The target is an antibiotic biosynthesis monooxygenase from Gammaproteobacteria.

Target sequence: MSAPDTPLVFYVKLQVKPERVQDWLDALHTLVDRMADEPAFVSCDLHRDAQDPTLFTLYERWNEASVEDFLAHQSTDYRAAYDALLPELLQRPREPQVLELLQSWR

Starting nanobody, numbered sequentially along the chain: QVQLQESGGGLVQAGGSLRLSCAASGSTFSLNYFGWYRQAPGKEREFVATITSSGSTYYADSVKGRFTISRDNAKNTVYLQMNSLKPEDTAVYYCAVWTYRAKFPGIIDYYWGQGTQVTVSS

Predicted complex (target, then binder):
């Protein structure tokens, strides 16, 4: 029996419209509060770029075996509601990346 | 490629009603999510309503209780029923549809209609 593998990791860059930053933060908090109740959710870190106050990143960790399994669980109404807002809140489409953990230091 | 055509706009008195329609056409109808957006003069486009493939609906606070989004899959058409209209509802209304790219989580392709004008006089 294999132990659970390392979490699936996503890194998402979002360039938010300057006048809409608080609206985006509110929408994001609503989304993540719902995602945090999902069985596969591990963590989500929100950061703002230190020099660009409109550039944000999400570092998400999910207890999913593959991207395919993750995508199968993404059909939720609260994700659709969030995604519907993005055209009015973002300067450009968000930039997601799937990451592979190679090494950790403590 | 998806093409969207809105209709049903026009001039209406405050307190009145209008029903917008958005006909979707293309080589393949694989769309799961539809939305209505609007843009008032001098303002940016804003979200109005969305309907999911499961039929769940979400509304902007400014229209909740007055607007209803629905879809007719047999006609490939989405509707926006607008009741109790106010002058601040005056805008060009756009239908949109979006899809997620397979195997690339988080990438969304949005397709937009040409818009239909709604004018609400006081």
């Amino acid at each position: 029996m294999s132990a659970p593998d390392t979490p699936l990791v996503f890194y998402v860059k979002l360039q938010v419209k300057p006048e809409r930053v608080q609206d985006w933060l509110d929408a994001l908090h609503t989304l993540v509060d719902r995602m945090a109740d999902e069985p596969a959710f591990v963590s989500c870190d929100l950061h703002r770029d230190a020099q660009d106050p409109t550039l944000f990143t999400l570092y998400e960790r999910w207890n999913e075996a593959s991207v395919e399994d993750f995508l199968a669980h993404q059909s939720t109404d609260y994700r659709a509601a969030y995604d519907a807002l993005l055209p009015e809140l973002l300067q450009r489409p968000r930039e997601p990346q799937v990451l592979e953990l190679l090494q950790s230091w403590r | 490629q998806v093409q969207l055509q809105e209709s049903g706009g026009g001039l209406v008195q405050a307190g009145g009603s209008l029903r917008l329609s958005c006909a979707a056409s293309g080589s393949t109808f694989s769309l799961n999510y539809f939305g209505w957006y609007r843009q008032a003069p001098g303002k940016e486009r804003e979200f109005v309503a969305t309907i999911t493939s499961s039929g769940s609906t979400y509304y902007a606070d400014s229209v909740k209780g007055r607007f209803t989004i629905s879809r007719d899959n047999a006609k490939n058409t989405v509707y926006l029923q607008m009741n109790s209209l106010k002058p601040e509802d005056t805008a060009v209304y756009y239908c949109a549809v979006w899809t997620y790219r397979a195997k690339f989580p988080g990438i969304i392709d949005y397709y937009w209609g040409q818009g239909t004008q709604v004018t609400v006089s006081s």

All structures and binding effects described here are computed predictions, not experimental findings.

## Round 1: Y58F

The Y58F variant, altered in CDR2, is built from the starting nanobody and is predicted to be the stronger binder. Phenylalanine gives up tyrosine's hydrogen bond to the backbone of target D77 but still rests against D77 and A81. The ring therefore seems more useful than the hydroxyl on this helical surface. Y58F enters the working design.

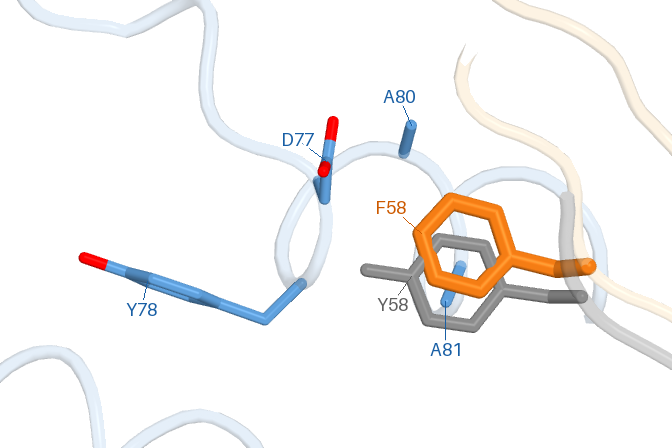
Y58F, with the old side chain in gray, the new one in orange, and target D77, Y78, A80 and A81 in blue. Only one of the repeated predictions is pictured each time, with dashes for its possible hydrogen bonds; the description keeps to bonds found in a majority of the models.

## Round 2: Y100R

For Y100R in CDR3, the predicted binding outlook is strongly negative. Tyrosine lies against target D83 and hydrogen-bonds to it. Arginine could in principle pair with that acid, yet the variant cannot be placed reliably on the target, suggesting that opposite charge is no replacement for the ring's fit. Y100 stays.

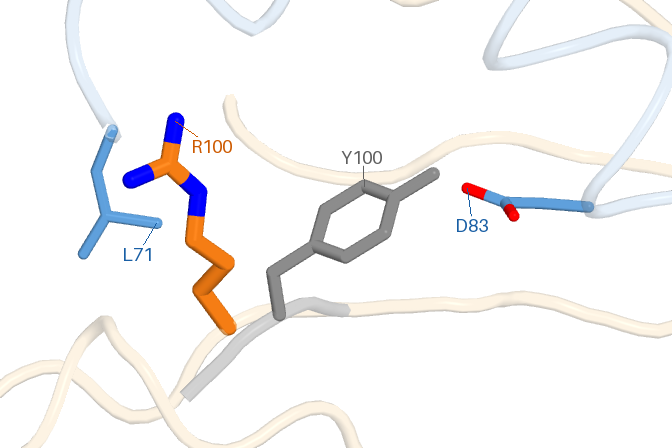
Y100R laid onto the earlier design's pose, with target L71 and D83.

## Round 3: W98A

This round examines W98A in CDR3, which greatly diminishes predicted binding. Tryptophan covers A84 on a target helix, whereas the alanine variant has no dependable binding geometry. A large ring can reach a small residue like A84, and removing it probably leaves a hollow in the interface. W98 is retained.

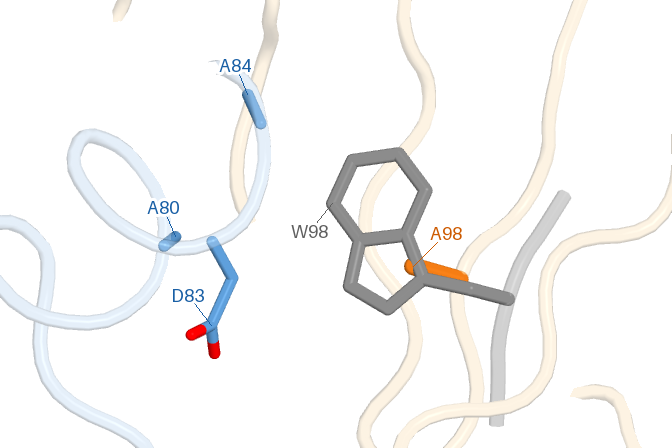
W98A with target A80, D83 and A84.

## Round 4: P105M

Built from the working design, the CDR3 variant P105M is modelled as the weaker binder. Proline sits against a hydrophobic patch of target F10, V67, F70, L71 and V98. Methionine keeps most of it but loses L71, and binder Y100 loses its packing against target D83. Hydrophobicity alone appears insufficient, and proline stays.

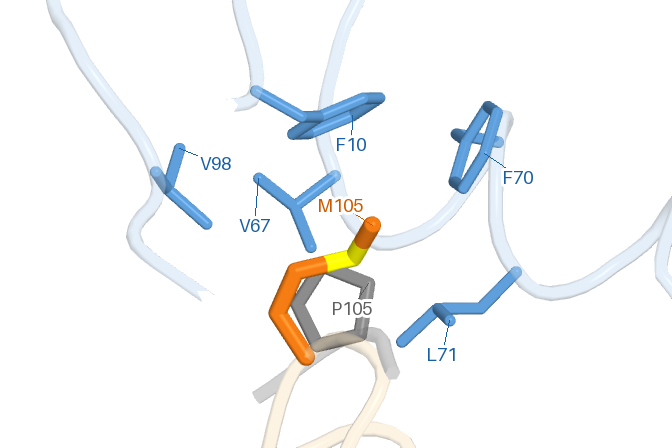
P105M with target F10, V67, F70, L71 and V98.

## Round 5: Y110D

The computed outlook for Y110D in CDR3 is strongly negative. Tyrosine donates a hydrogen bond to the backbone of target D83 and leans on P87, while the variant has no trustworthy placement. Aspartate lacks both ring and donor and would bring negative charge toward D83, any of which could contribute. The substitution is dropped.

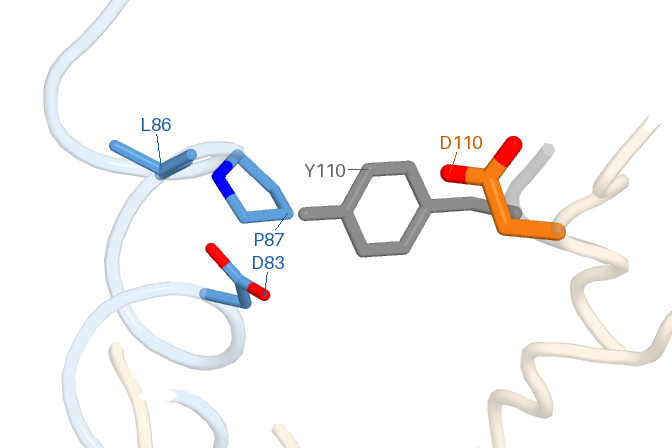
Y110D overlaid on the earlier design's pose, with target D83, L86 and P87.

## Round 6: T52H

Here T52H in CDR2 is examined, and predicted binding is essentially unaffected. Threonine only grazes target D77 and A80. Histidine presses against both and T76 and hydrogen-bonds to S75, while binder F58 gains contact with target L85. The contacts do not explain why this fuller interface brings no benefit. T52 stays.

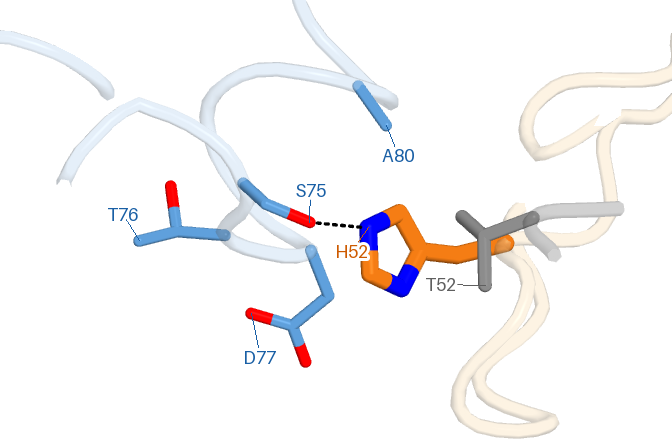
T52H with target S75, T76, D77 and A80.

## Round 7: Y110F

The Y110F variant of the working design is predicted to be a far weaker binder. Phenylalanine keeps the ring that meets target P87 but lacks the hydroxyl that bonds to the D83 backbone, and no reliable complex emerges. This CDR3 hydroxyl appears important, unlike the one at binder position 58. Y110 is kept.

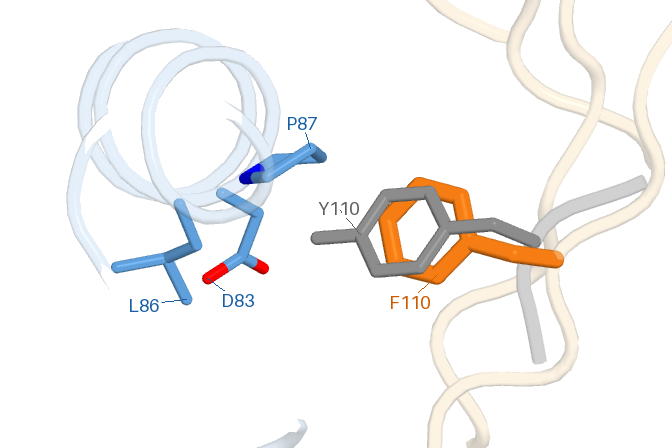
Y110F laid onto the earlier design's pose, with target D83, L86 and P87.

## Round 8: P105K

For P105K in CDR3, the modelled binding outlook is sharply negative. Proline occupies the nonpolar patch around target F10, V67 and V98, and with lysine the binder's position becomes uncertain. The cost of burying a charge among those side chains is a plausible cause. The working design is unchanged.

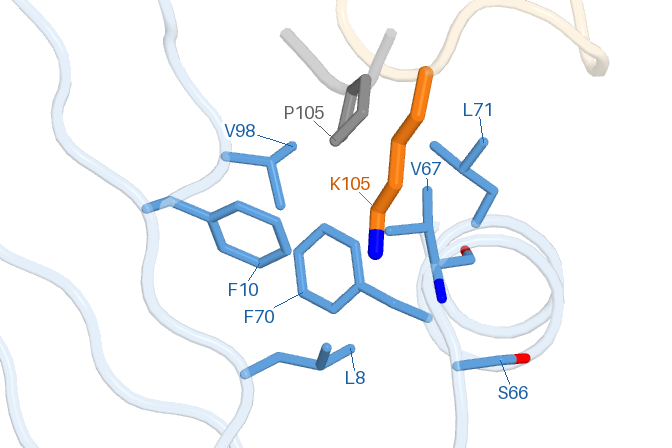
P105K overlaid on the earlier design's pose, with target residues including F10, V67, F70, L71 and V98.

## Round 9: T52N

This round tests T52N in CDR2, which diminishes predicted binding. Threonine brushes target D77 and A80, while asparagine keeps only the faint D77 contact. The branched, partly nonpolar threonine may sit better beside A80, although so small a contact change is a thin explanation. T52 remains.

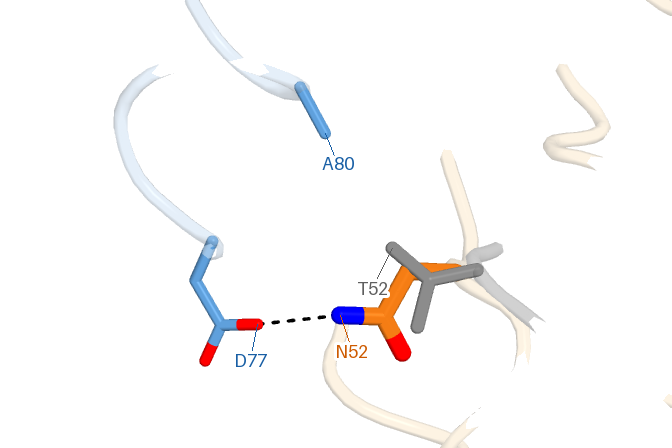
T52N with target D77 and A80.

## Round 10: Y110R

Made from the working design, Y110R is expected to bind far more weakly. Tyrosine's contacts with target P87 and the D83 backbone give way to an unresolved binding arrangement. Together with the aspartate and phenylalanine results, this suggests that this CDR3 position needs a hydrogen-bond donor held in place by a ring. Y110 stays.

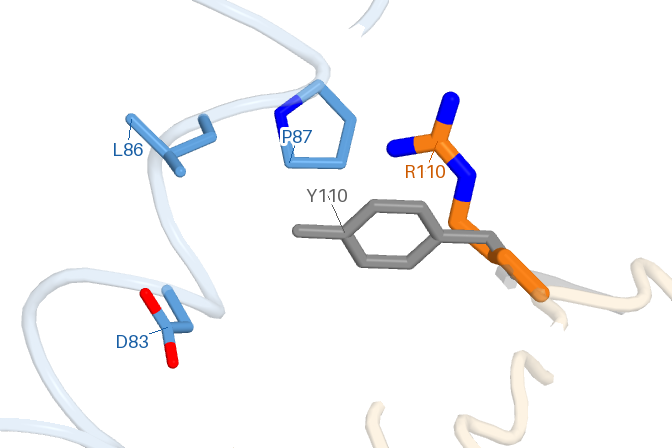
Y110R laid onto the earlier design's pose, with target D83, L86 and P87.

## Round 11: K103D, F104L and I107A

For the CDR3 substitutions K103D, F104L and I107A together, the predicted binding outlook is positive. Binder K103 skims target V67 and L71, whereas D103 has no lasting contact. Binder F104 has no stable partner, while L104 lightly touches target P96. Alanine at 107 keeps isoleucine's contact with that strand proline, and binder P105 loses target F70.

Smaller side chains may let the loop settle more comfortably, but the contacts offer no clear reason, and no single substitution can take the credit. All three join the working design.

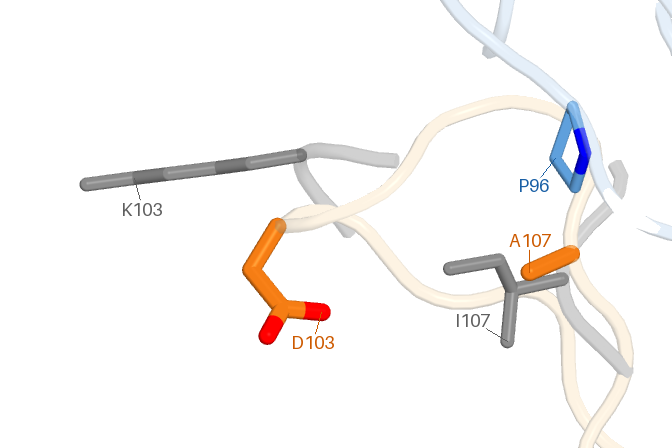
I107A and K103D with target P96.

## Round 12: F58S

Here F58S in CDR2 is examined, and modelled binding falls steeply. Phenylalanine lies across target D77 and A81, while the serine variant finds no convincing placement. Serine is probably too short to cover that surface, which supports the idea that the ring matters here. F58 is retained.

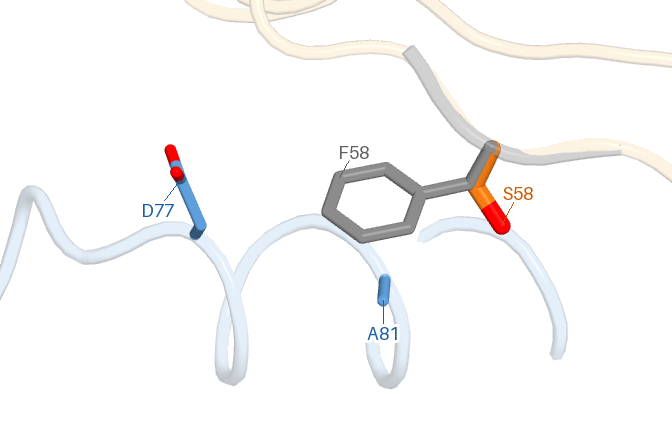
F58S overlaid on the earlier design's pose, with target D77 and A81.

## Round 13: L31S

The CDR1 variant L31S is predicted to bind neither more strongly nor more weakly than the working design. Neither leucine nor serine makes a persistent target contact, which probably explains the tolerance for a change in size and polarity. The substitution is not carried forward.

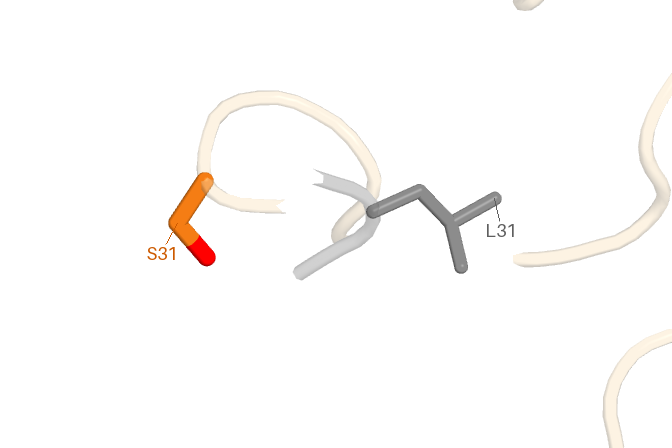
L31S with the old binder laid onto the new pose and no target residue near enough to draw.

## Round 14: P105F

The computed binding outlook for P105F in CDR3 is negative. Phenylalanine keeps proline's contacts with target V67, L71 and V98 but loses F10, and binder E44 no longer packs against target K17. As with methionine, a larger hydrophobic residue reaches less of the patch, so proline's compact shape or backbone restraint may be what counts. P105 stays.

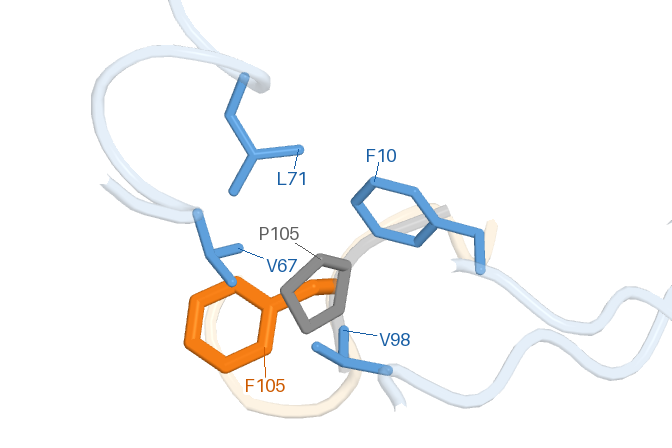
P105F with target F10, V67, L71 and V98.

## Round 15: R101G

This round examines R101G in CDR3, which reduces predicted binding. Neither residue consistently touches the target, and binder Y33 even gains a hydrogen bond to target S75, so the contacts do not account for the decline. Glycine may make the loop too flexible. R101 is kept.

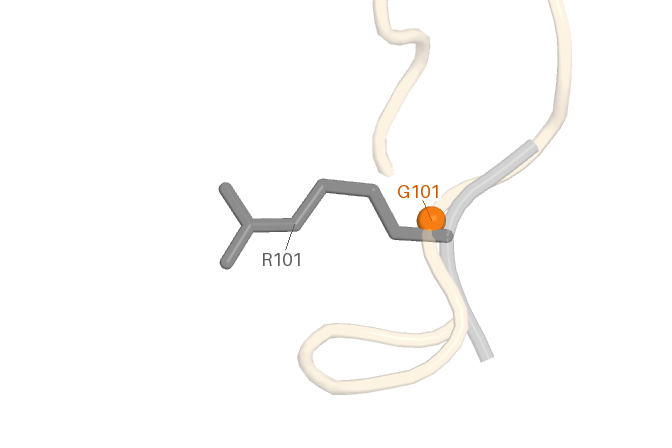
R101G, with no target residue close enough to draw.

## Round 16: Y100V

Built from the working design, Y100V is modelled as a much weaker binder. Tyrosine both packs against and hydrogen-bonds to target D83, while the valine variant cannot be positioned with confidence. Valine is short and has no side-chain donor. Since arginine also fares badly, this CDR3 site seems to favor tyrosine's combination of shape and polarity, and Y100 remains.

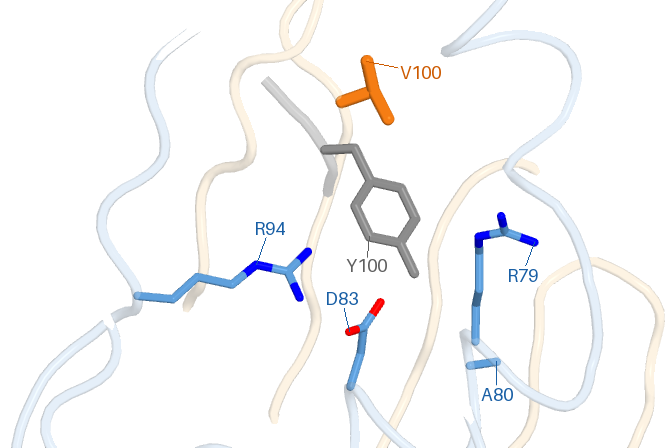
Y100V laid onto the earlier design's pose, with target R79, A80, D83 and R94.

## Round 17: S56E, F58Y and G106S

For S56E and F58Y in CDR2 with G106S in CDR3, the predicted outlook is strongly negative. Binder S56 hydrogen-bonds to target D77, whereas glutamate loses that bond and sets its own negative charge against the acid. Tyrosine at 58 keeps target A81 but loses D77, and serine at 106 preserves glycine's backbone hydrogen bond to target R94. Repulsion is a plausible cause, though it is not isolated, and F58Y also reverses an earlier gain. None is adopted.

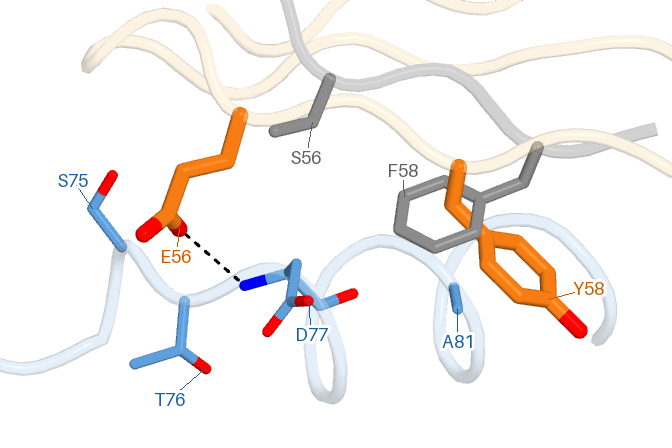
F58Y and S56E with target S75, T76, D77 and A81.

## Round 18: S56N, Y100R and A107V

Here S56N in CDR2 is examined with Y100R and A107V in CDR3, and predicted binding is greatly diminished. Binder N56 keeps the hydrogen bond to target D77 and adds packing, while V107 still meets target P96. Arginine at 100 replaces tyrosine's contacts with a salt bridge to target D83 and rests against Q74 and R79, but it comes close to the positive charges of target R79 and R94. That repulsion would fit the poor result of Y100R alone, although the other substitutions may contribute. The set is discarded.

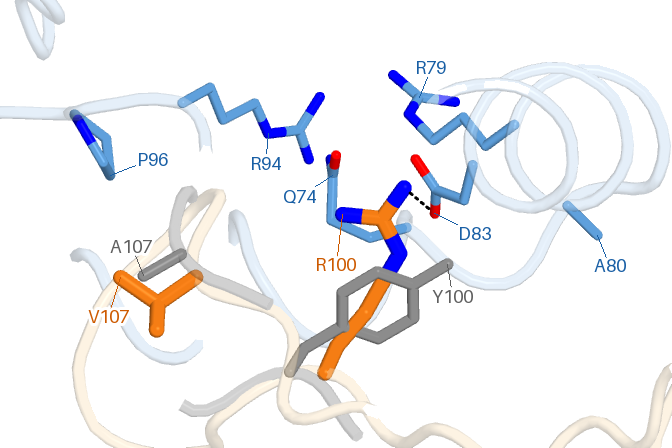
Y100R and A107V with target Q74, R79, A80, D83, R94 and P96.

## Round 19: Y33D

The CDR1 variant Y33D, built from the working design, is predicted to be the stronger binder. Aspartate touches target A80 as tyrosine does, and the differences appear in CDR2. Binder T52 now packs against and hydrogen-bonds to target D77, and binder S54 regains the hydrogen bond to D77 seen in the starting design. Removing the bulky ring may let CDR2 settle closer to the helix. Y33D is carried forward.

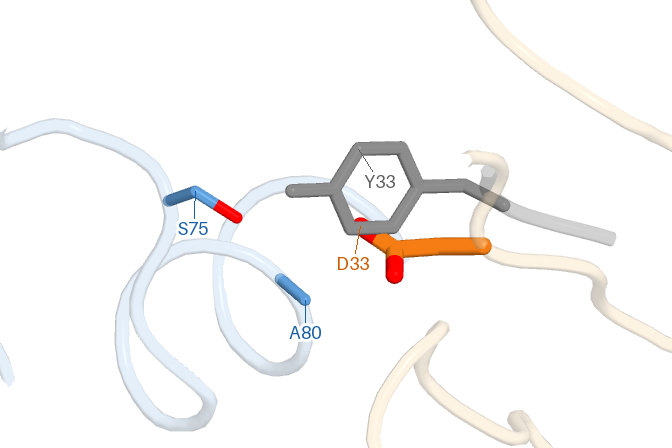
Y33D with target S75 and A80.

## The resulting design

The best design overall carries Y33D, Y58F, K103D, F104L and I107A. It is predicted to bind far better than the starting nanobody, with a confidently modelled interface.

Final sequence: QVQLQESGGGLVQAGGSLRLSCAASGSTFSLNDFGWYRQAPGKEREFVATITSSGSTFYADSVKGRFTISRDNAKNTVYLQMNSLKPEDTAVYYCAVWTYRADLPGAIDYYWGQGTQVTVSS

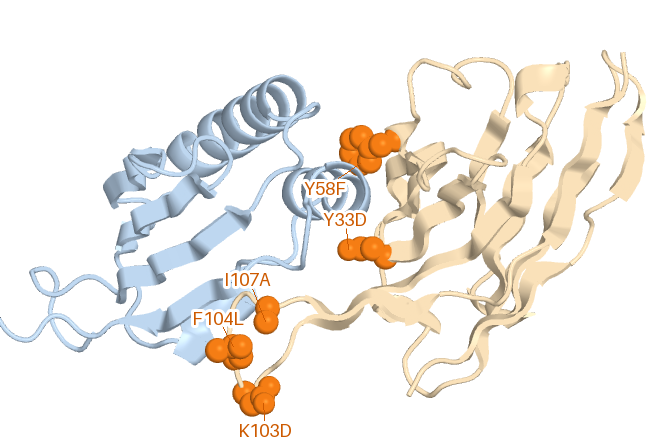
The whole final complex, with the target in pale blue, the binder in pale orange and side chains that differ from the start as orange spheres.

## What this target wants

The predictions favor aromatic side chains along the target's helical surface from D77 to P87: binder F58 against D77 and A81, W98 over A84, and Y100 and Y110 at D83. Position 58 does better without a hydroxyl, while 110 appears to need one. Around target D77, they favor the small, neutral hydrogen-bond donors T52, S54 and S56 on the binder, with aspartate rather than tyrosine at position 33.

The target's hydrophobic patch of F10, V67, L71 and V98 prefers proline at binder position 105 over every alternative tried. Nearby, binder D103, L104 and A107 are supported only as a group. Binder I108 and framework residues Y37, E44, F47 and W112 also contact the target, as does CDR2 T50, but their preferences are untested.

The predictions argue against shrinking the aromatics at binder positions 58, 98 and 100, replacing Y110, adding bulk or charge at 105, and using asparagine at 52 or glycine at 101. An acid at 56, beside target D77, is suspect. Arginine at 100 is also disfavored, probably in part because its would-be partner, target D83, has R79 and R94 close by.